The surface covered by this nanobody lay on an MmgE/PrpD family protein from Pseudomonadaceae. It took in two helical stretches and the loops that follow them, with a mix of nonpolar and polar side chains. All structures and binding outcomes described here were predicted by computer, and none was measured at the bench.

Target sequence: MQFDPNTAIVKAVELTTAHLTKPDMQLLQSLADQYAASSVPPTVMAHLYGAVIAIGALTVEAIKAAGCSSQLGAILDGCLRDGEVMYLAFDSTGPFVEGLEEFDW

Starting nanobody: QVQLAESGGGLVQAGGSLRLSCAASGRTSDLFVMGWFRQAPGKERDFVAGILVLVGSTYYADSVKGRFTITRDNYKNTLYLQMDSLKPEDTAVYYCKGFYYDSDTYSLDDVWGQGTLVTVSS

Predicted complex (target, then binder):
Amino acid sequence: MQFDPNTAIVKAVELTTAHLTKPDMQLLQSLADQYAASSVPPTVMAHLYGAVIAIGALTVEAIKAAGCSSQLGAILDGCLRDGEVMYLAFDSTGPFVEGLEEFDW
Amino acid sequence: QVQLAESGGGLVQAGGSLRLSCAASGRTSDLFVMGWFRQAPGKERDFVAGILVLVGSTYYADSVKGRFTITRDNYKNTLYLQMDSLKPEDTAVYYCKGFYYDSDTYSLDDVWGQGTLVTVSS
């Protein structure tokens, strides 16, 4: 039997880390570190060059309650409104989106 | 299974200080993220300050940076907001919010406190 990846596709959004403020990236990294220090299943995972967020209403509210920027909040809300986005990924090589601010840090 | 109760609000003159407390009870070891929000008359509830409970990182709204300090006492399970150099625009009901892992449902859950009123007179 051969594995067919189309049997398990989910929707993800990928963006450049340039759409995050430096505090946003630090927040995502610290939240990921908190998951790593706990037995809580992670919904935020981060590394040196990016982060991945499993989209869910309470995860989004927790990121906002930790003080994310208004742009990160709006991106997260957009992913929730879509209803089918499972993951939001930020990567330093990710695509730029016209209309979003770019931050130099 | 977590309850939050705020206290410490009151009337204070501009330039003064207040310290708000948020006492957590129940399964407080499951707390993950906590924060302070405020709602001014006729406005939406806005973020003030947040803390990541396990790693201790803190975050602030720009309007309060340098004036407000969020801290947590792990032994008392109490979140604090020290508010210095208060301005009339800081007048609001202040709410504590917590996020915790509910091991009964295997999911994250949230809880709000009842709020405490802060009035800053000019």
């Amino acid at each position: 039997m051969q594995f067919d990846p189309n049997t398990a596709i989910v929707k993800a959004v990928e963006l450049t880390t340039a759409h995050l403020t430096k505090p946003d990236m630090q927040l995502l990294q610290s939240l990921a570190d908190q998951y790593a220090a706990s037995s809580v299943p992670p919904t935020v995972m981060a590394h040196l060059y990016g982060a991945v967020i499993a989209i869910g209403a309470l995860t989004v509210e927790a990121i906002k309650a930790a003080g994310c920027s208004s742009q990160l909040g709006a991106i997260l809300d957009g992913c929730l409104r879509d209803g089918e986005v499972m993951y939001l990924a930020f990567d330093s090589t990710g695509p730029f989106v016209e209309g979003l601010e770019e931050f130099d840090w | 299974q977590v309850q939050l109760a705020e206290s410490g609000g009151g009337l204070v003159q501009a330039g003064g200080s207040l310290r708000l407390s948020c006492a957590a009870s129940g399964r407080t070891s499951d707390l993950f993220v906590m924060g302070w929000f405020r709602q001014a008359p006729g406005k939406e509830r806005d973020f003030v300050a947040g803390i990541l409970v396990l790693v201790g990182s803190t975050y602030y709204a720009d309007s309060v940076k340098g004036r407000f300090t969020i801290t947590r006492d792990n032994y008392k399970n109490t979140l604090y907001l020290q508010m210095d150099s208060l301005k009339p625009e800081d007048t609001a009901v202040y709410y504590c919010k917590g996020f915790y892992y509910d091991s009964d449902t295997y999911s994250l859950d949230d809880v709000w406190g009842q709020g405490t009123l802060v009035t800053v007179s000019s």

One helix ran through target L27 to Y35 and led into a loop holding S39, V40 and P41. The other ran through L58 to A66. Every change was made in the binder, and positions are counted sequentially along each chain, without an antibody numbering scheme. Each design was built on and compared with the reference, meaning the best design up to that point.

The first design combined L52F and F99W. In CDR2, L52 had rested on target S30 and L31, while F99 in CDR3 lay against target E61, A62 and A65. The pair ranked far worse, with no reliable binding pose. The larger rings may have crowded the helices, though neither could be blamed individually.

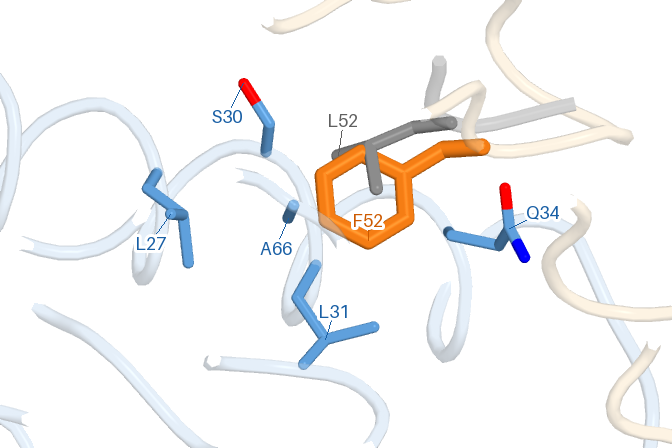
L52F beside target S30, L31 and Q34, with the old side chain gray, the new one orange and target residues blue. The close-ups each come from a single predicted structure, whose polar contacts are dashed; the text goes by what most predictions agree on, which may be fewer bonds.

S57T changed a CDR2 serine that hydrogen-bonded to target S30. It was predicted to be harmful. Threonine only grazed S30, and binder V55 lost contact with target D33. The hydroxyl remained, but the added methyl may have kept it from lining up.

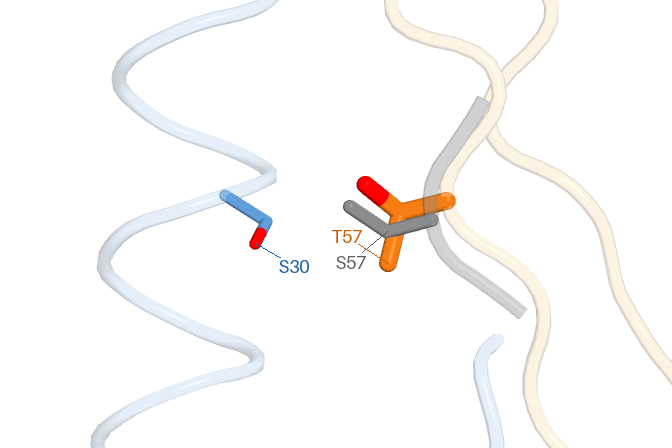
S57T next to target S30.

Next came G35Y, L54F and V55P. G35 had hardly reached target A65. L54 and V55 both touched target Q34 and made backbone hydrogen bonds to it, and V55 also met D33. This design ranked far worse and could not be placed with confidence. Added bulk or proline's constraint on the backbone could have been responsible.

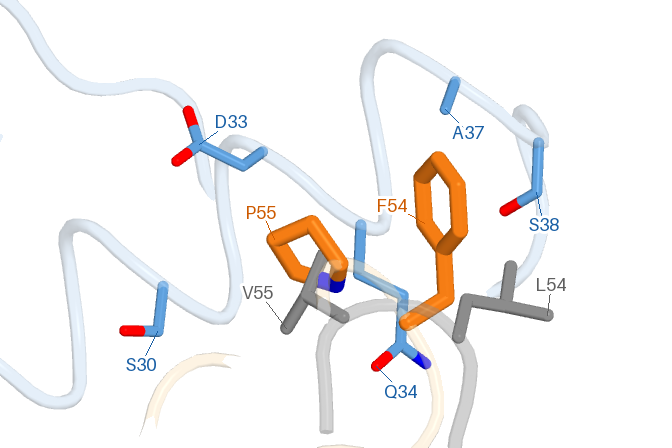
V55P and L54F near target D33, Q34 and A37.

L52I revisited the leucine on target S30 and L31, alongside S103E at a CDR3 position with no steady target contact. The design ranked better and became the reference. I52 kept both contacts and added Q34, while E103 made no lasting contact. Binder F32 gained target A62, although F32 and V53 lost their backbone hydrogen bonds to Q34, and binder D110 came near the like-charged target E61. Isoleucine's shape may have suited the helix, but the two changes were never separated.

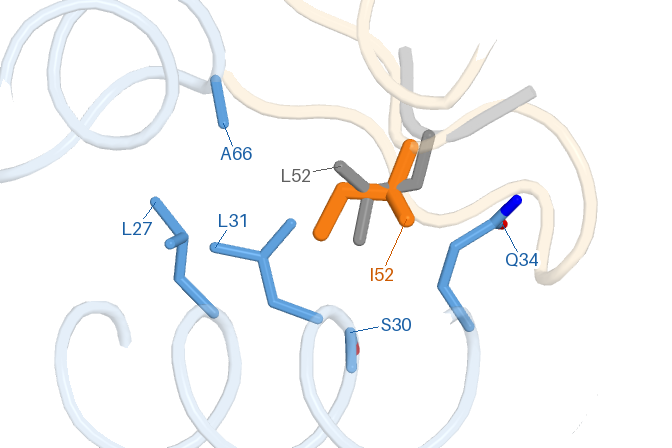
L52I beside target S30, L31 and Q34.

S57T returned with F99N and Y101N. S57 bonded to target S30, F99 covered L58, E61, A62 and A65, and Y101 leaned on V40 and P41. Together they were predicted to be very harmful, leaving no trustworthy pose. Swapping both rings for small polar amides probably removed useful nonpolar cover, and S57T had already been unfavorable alone.

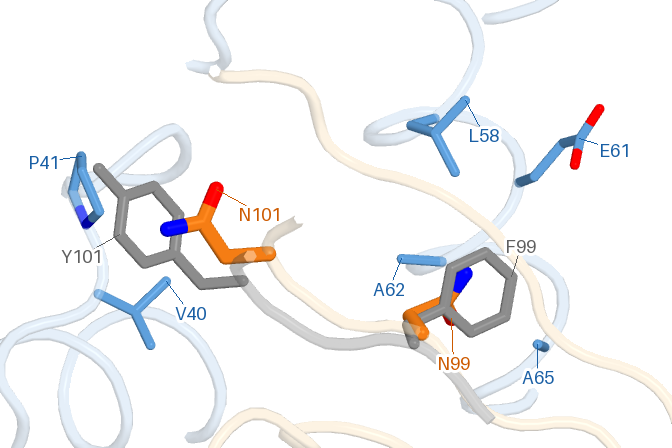
F99N and Y101N, overlaid on the earlier pose, with target V40, P41, L58 and A62.

Another design joined F32M, L54G and S57F. F32 in CDR1 touched target Q34, Y35, V40 and A62. L54 touched Q34 and A37, with a backbone bond to Q34, and S57 bonded to S30. The ranking was far worse, and the pose was uncertain. Phenylalanine could not supply the serine's hydrogen bond, one possible cause among several.

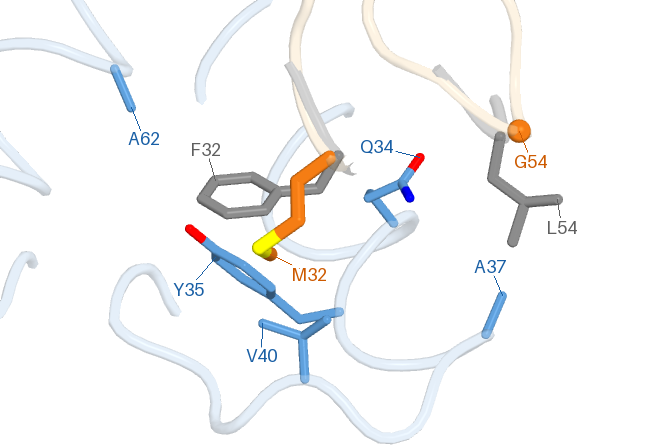
F32M and L54G, overlaid on the earlier pose, near target Q34, Y35 and V40.

S57N put an amide in place of the hydroxyl that bonded to target S30. It ranked worse, and asparagine held no steady contact with the target. As with threonine, being polar was apparently insufficient without serine's size and geometry.

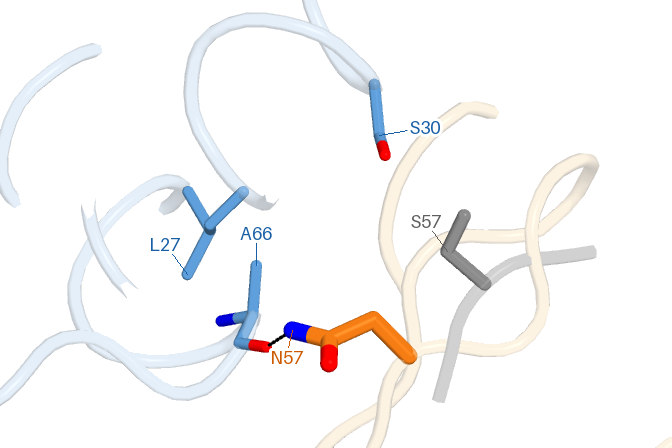
S57N with target L27, S30 and A66.

G50V added a side chain where CDR2 just brushed target A65 and A66. The change was predicted to be strongly harmful, and no dependable pose emerged. There was probably little room for valine so close to the helix.

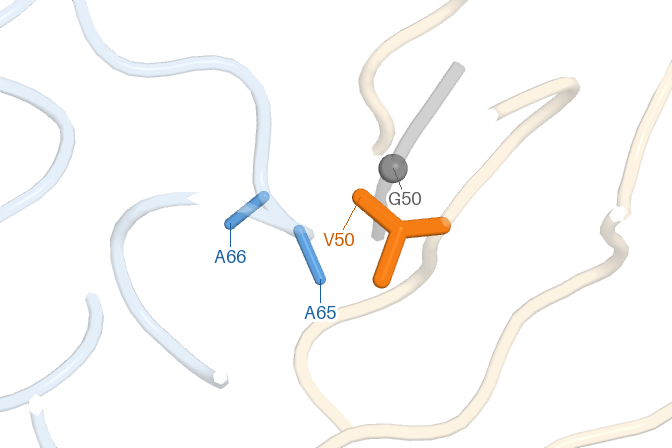
G50V facing target A65 and A66.

V53G removed a side chain from a residue that only lightly touched target Q34. This design ranked far worse and had no convincing pose. So slight a contact did not explain the loss, but valine may have helped hold CDR2 in shape.

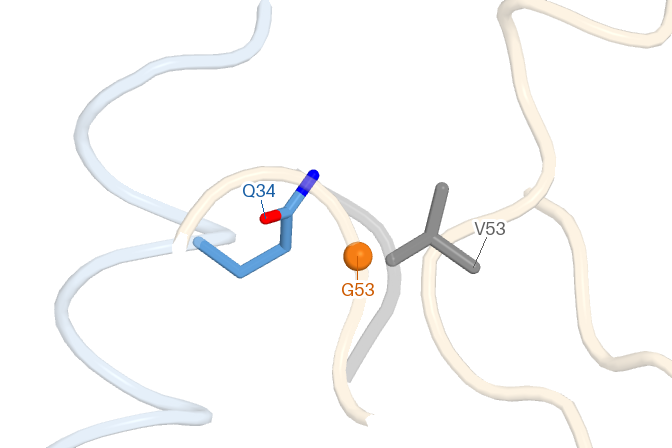
V53G beside target Q34.

Y101L replaced the tyrosine lying on target V40 and P41. It ranked far better and was carried forward. Leucine kept V40 and reached Y35, while binder Y106 took over P41. Binder F32 gained target L31 and I52 gained A66, although F32 left A62, and framework residues F37 and F47 left A65 and A66 respectively. A compact nonpolar side chain seemed to fit better where the helix met the loop, letting its neighbors resettle.

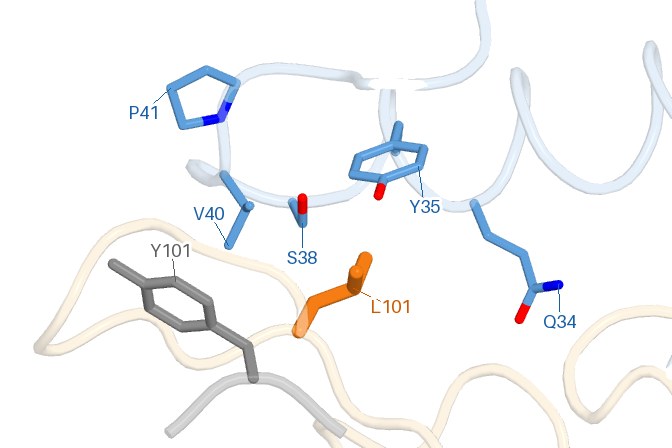
Y101L among target Y35, V40 and P41.

E103D, S107Q and D109R all fell in CDR3. E103 by now hydrogen-bonded to target S39, while S107 skimmed V40 and D109 skimmed L58. The set ranked worse. D103 kept the bond and the other two stayed peripheral, but binder Y106 lost target P41. A small rearrangement of CDR3 may have been the cost.

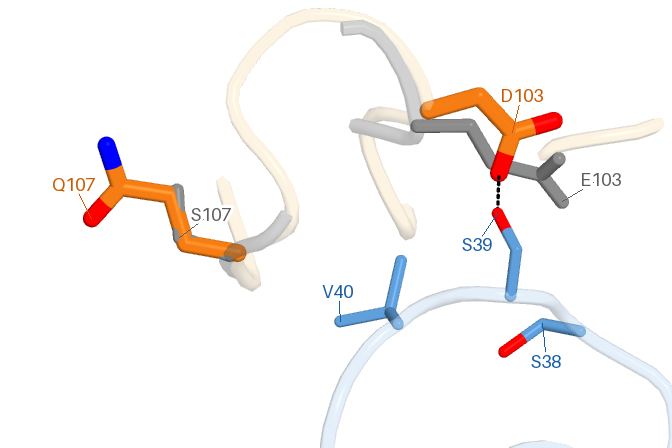
E103D and S107Q near target S38, S39 and V40.

F32M and L54G were then combined with D102N. In this reference, F32 lay on target L31, Q34 and Y35, L54 touched Q34, and D102 was at the fringe of V40. The combination was predicted to be helpful and became the new reference. M32 kept the ring's contacts, and both it and binder V53 made backbone hydrogen bonds to Q34. G54 had no steady contact, and N102 stayed marginal. Greater flexibility may have let the loops settle around Q34, though no single change could be credited. F32M and L54G had ranked far worse alongside S57F and before Y101L, so their context evidently mattered.

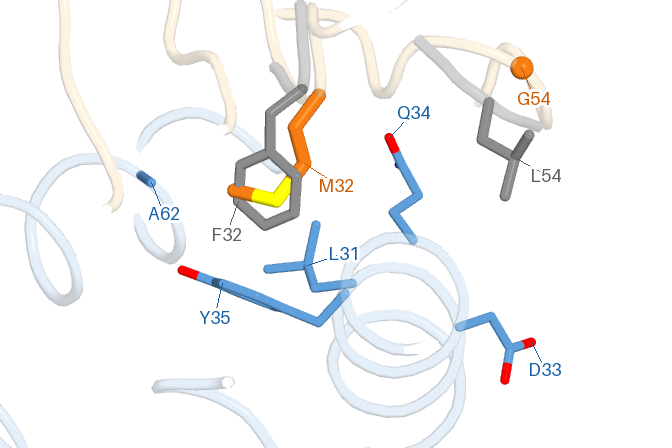
F32M and L54G around target L31, Q34 and Y35.

L101R introduced a positive charge where leucine nestled against target Q34, Y35 and V40. It ranked far worse. The pose shifted, and arginine retained only V40. Binder M32 moved from target L31 and Y35 toward V40, and G54 bonded to Q34 in place of V53. A long, charged side chain seemed poorly matched to this largely nonpolar spot.

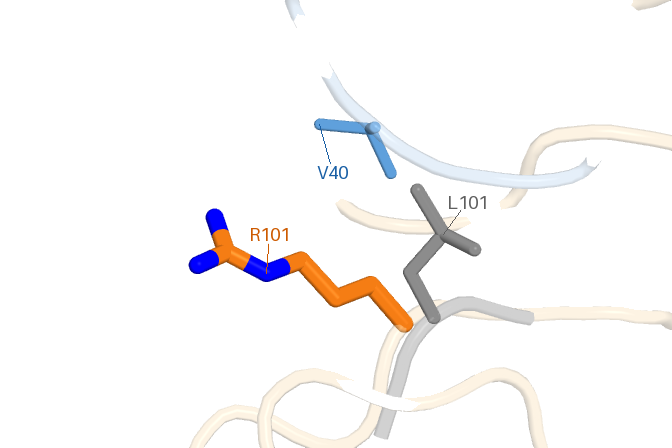
L101R near target V40, with the old binder overlaid on the new pose.

M32L changed the methionine that touched target L31, Q34 and Y35 and bonded to Q34 through its backbone. The swap was predicted to be harmless, ranking about the same, so the reference kept methionine. Leucine lost Y35, and the backbone bonds to Q34 passed from binder M32 and V53 to binder L31 and G54. The target's glutamine appeared able to accept alternative partners.

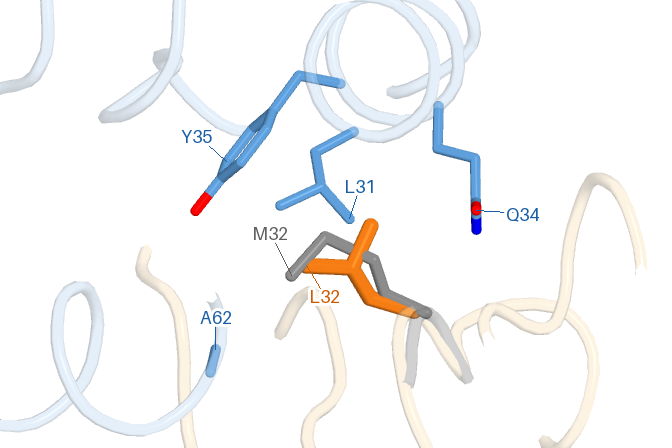
M32L beside target L31, Q34 and Y35.

V33L, I51T and L108V came together. V33 sat on target A65 and A66, I51 scarcely met A65, and L108 covered L58 and T59. The result ranked far worse, without a credible pose. Crowding at the alanines, a less stable nanobody core or a shorter reach to L58 could each have contributed.

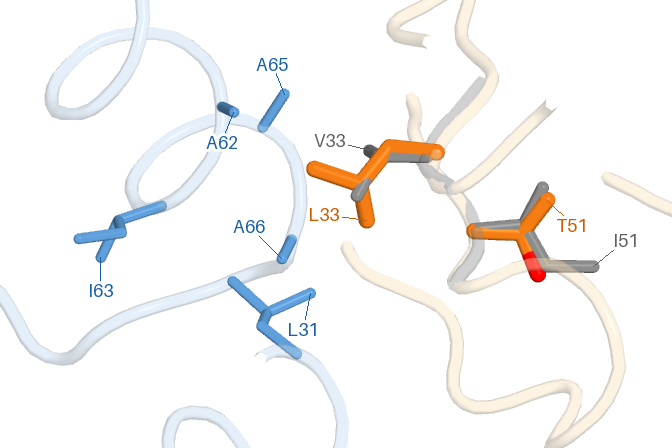
V33L and I51T, overlaid on the earlier pose, near target A62, A65 and A66.

L31K was paired with E103T. The binder's L31 made only glancing contact with target Q34, while E103 bonded to S39. These changes were predicted to be very harmful, and the binder found no reliable placement. Threonine may have been too short for S39, or lysine may have disturbed CDR1.

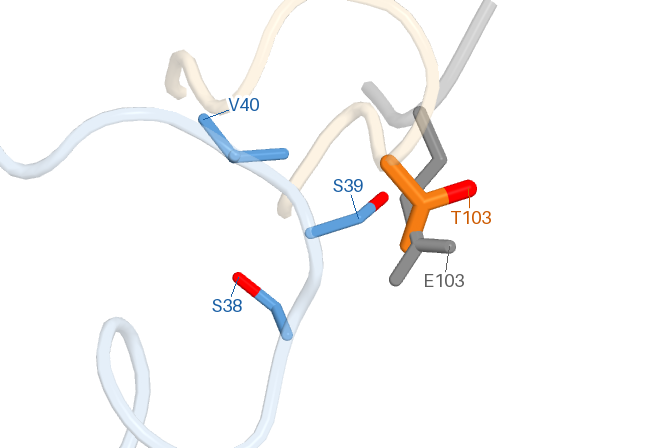
E103T, overlaid on the earlier pose, by target S38, S39 and V40.

The best design overall carried F32M, L52I, L54G, Y101L, D102N and S103E. It ranked far better than the start and had a confidently predicted interface.

Final nanobody: QVQLAESGGGLVQAGGSLRLSCAASGRTSDLMVMGWFRQAPGKERDFVAGIIVGVGSTYYADSVKGRFTITRDNYKNTLYLQMDSLKPEDTAVYYCKGFYLNEDTYSLDDVWGQGTLVTVSS

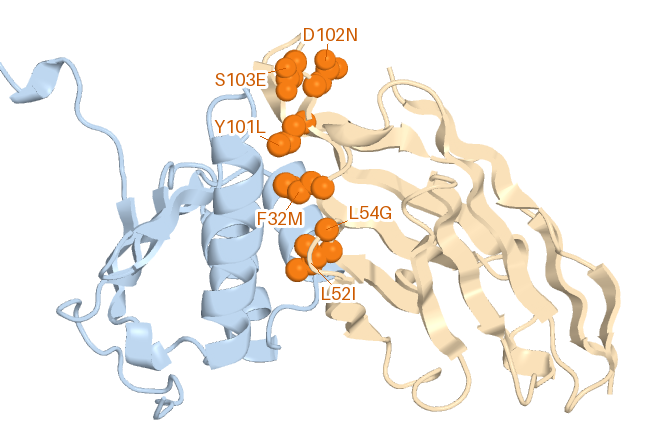
The final complex, with the target pale blue, the binder pale orange and side chains that differ from the start as orange spheres.

For this target, the predictions favored nonpolar cover over both helices. Binder F99 and L108 covered the stretch from target L58 to A65, V33 and F47 met the alanines at that helix's end, and I52 bridged L27, S30 and A66. The clearest single gain came from a compact hydrophobic residue at binder 101, against target Y35 and V40, with Y106 on P41. Either methionine or leucine served at binder 32.

The favored polar contacts were backbone hydrogen bonds from CDR1 and CDR2 to target Q34, a salt bridge from binder K97 to E61, and a hydrogen bond from binder E103 to S39. Serine was preferred at binder 57, although its bond to S30 was not among the final design's main contacts. The predictions argued against arginine at binder 101, added bulk at G50 and removal of the V53 side chain, the last two showing that even residues with little target contact could matter greatly.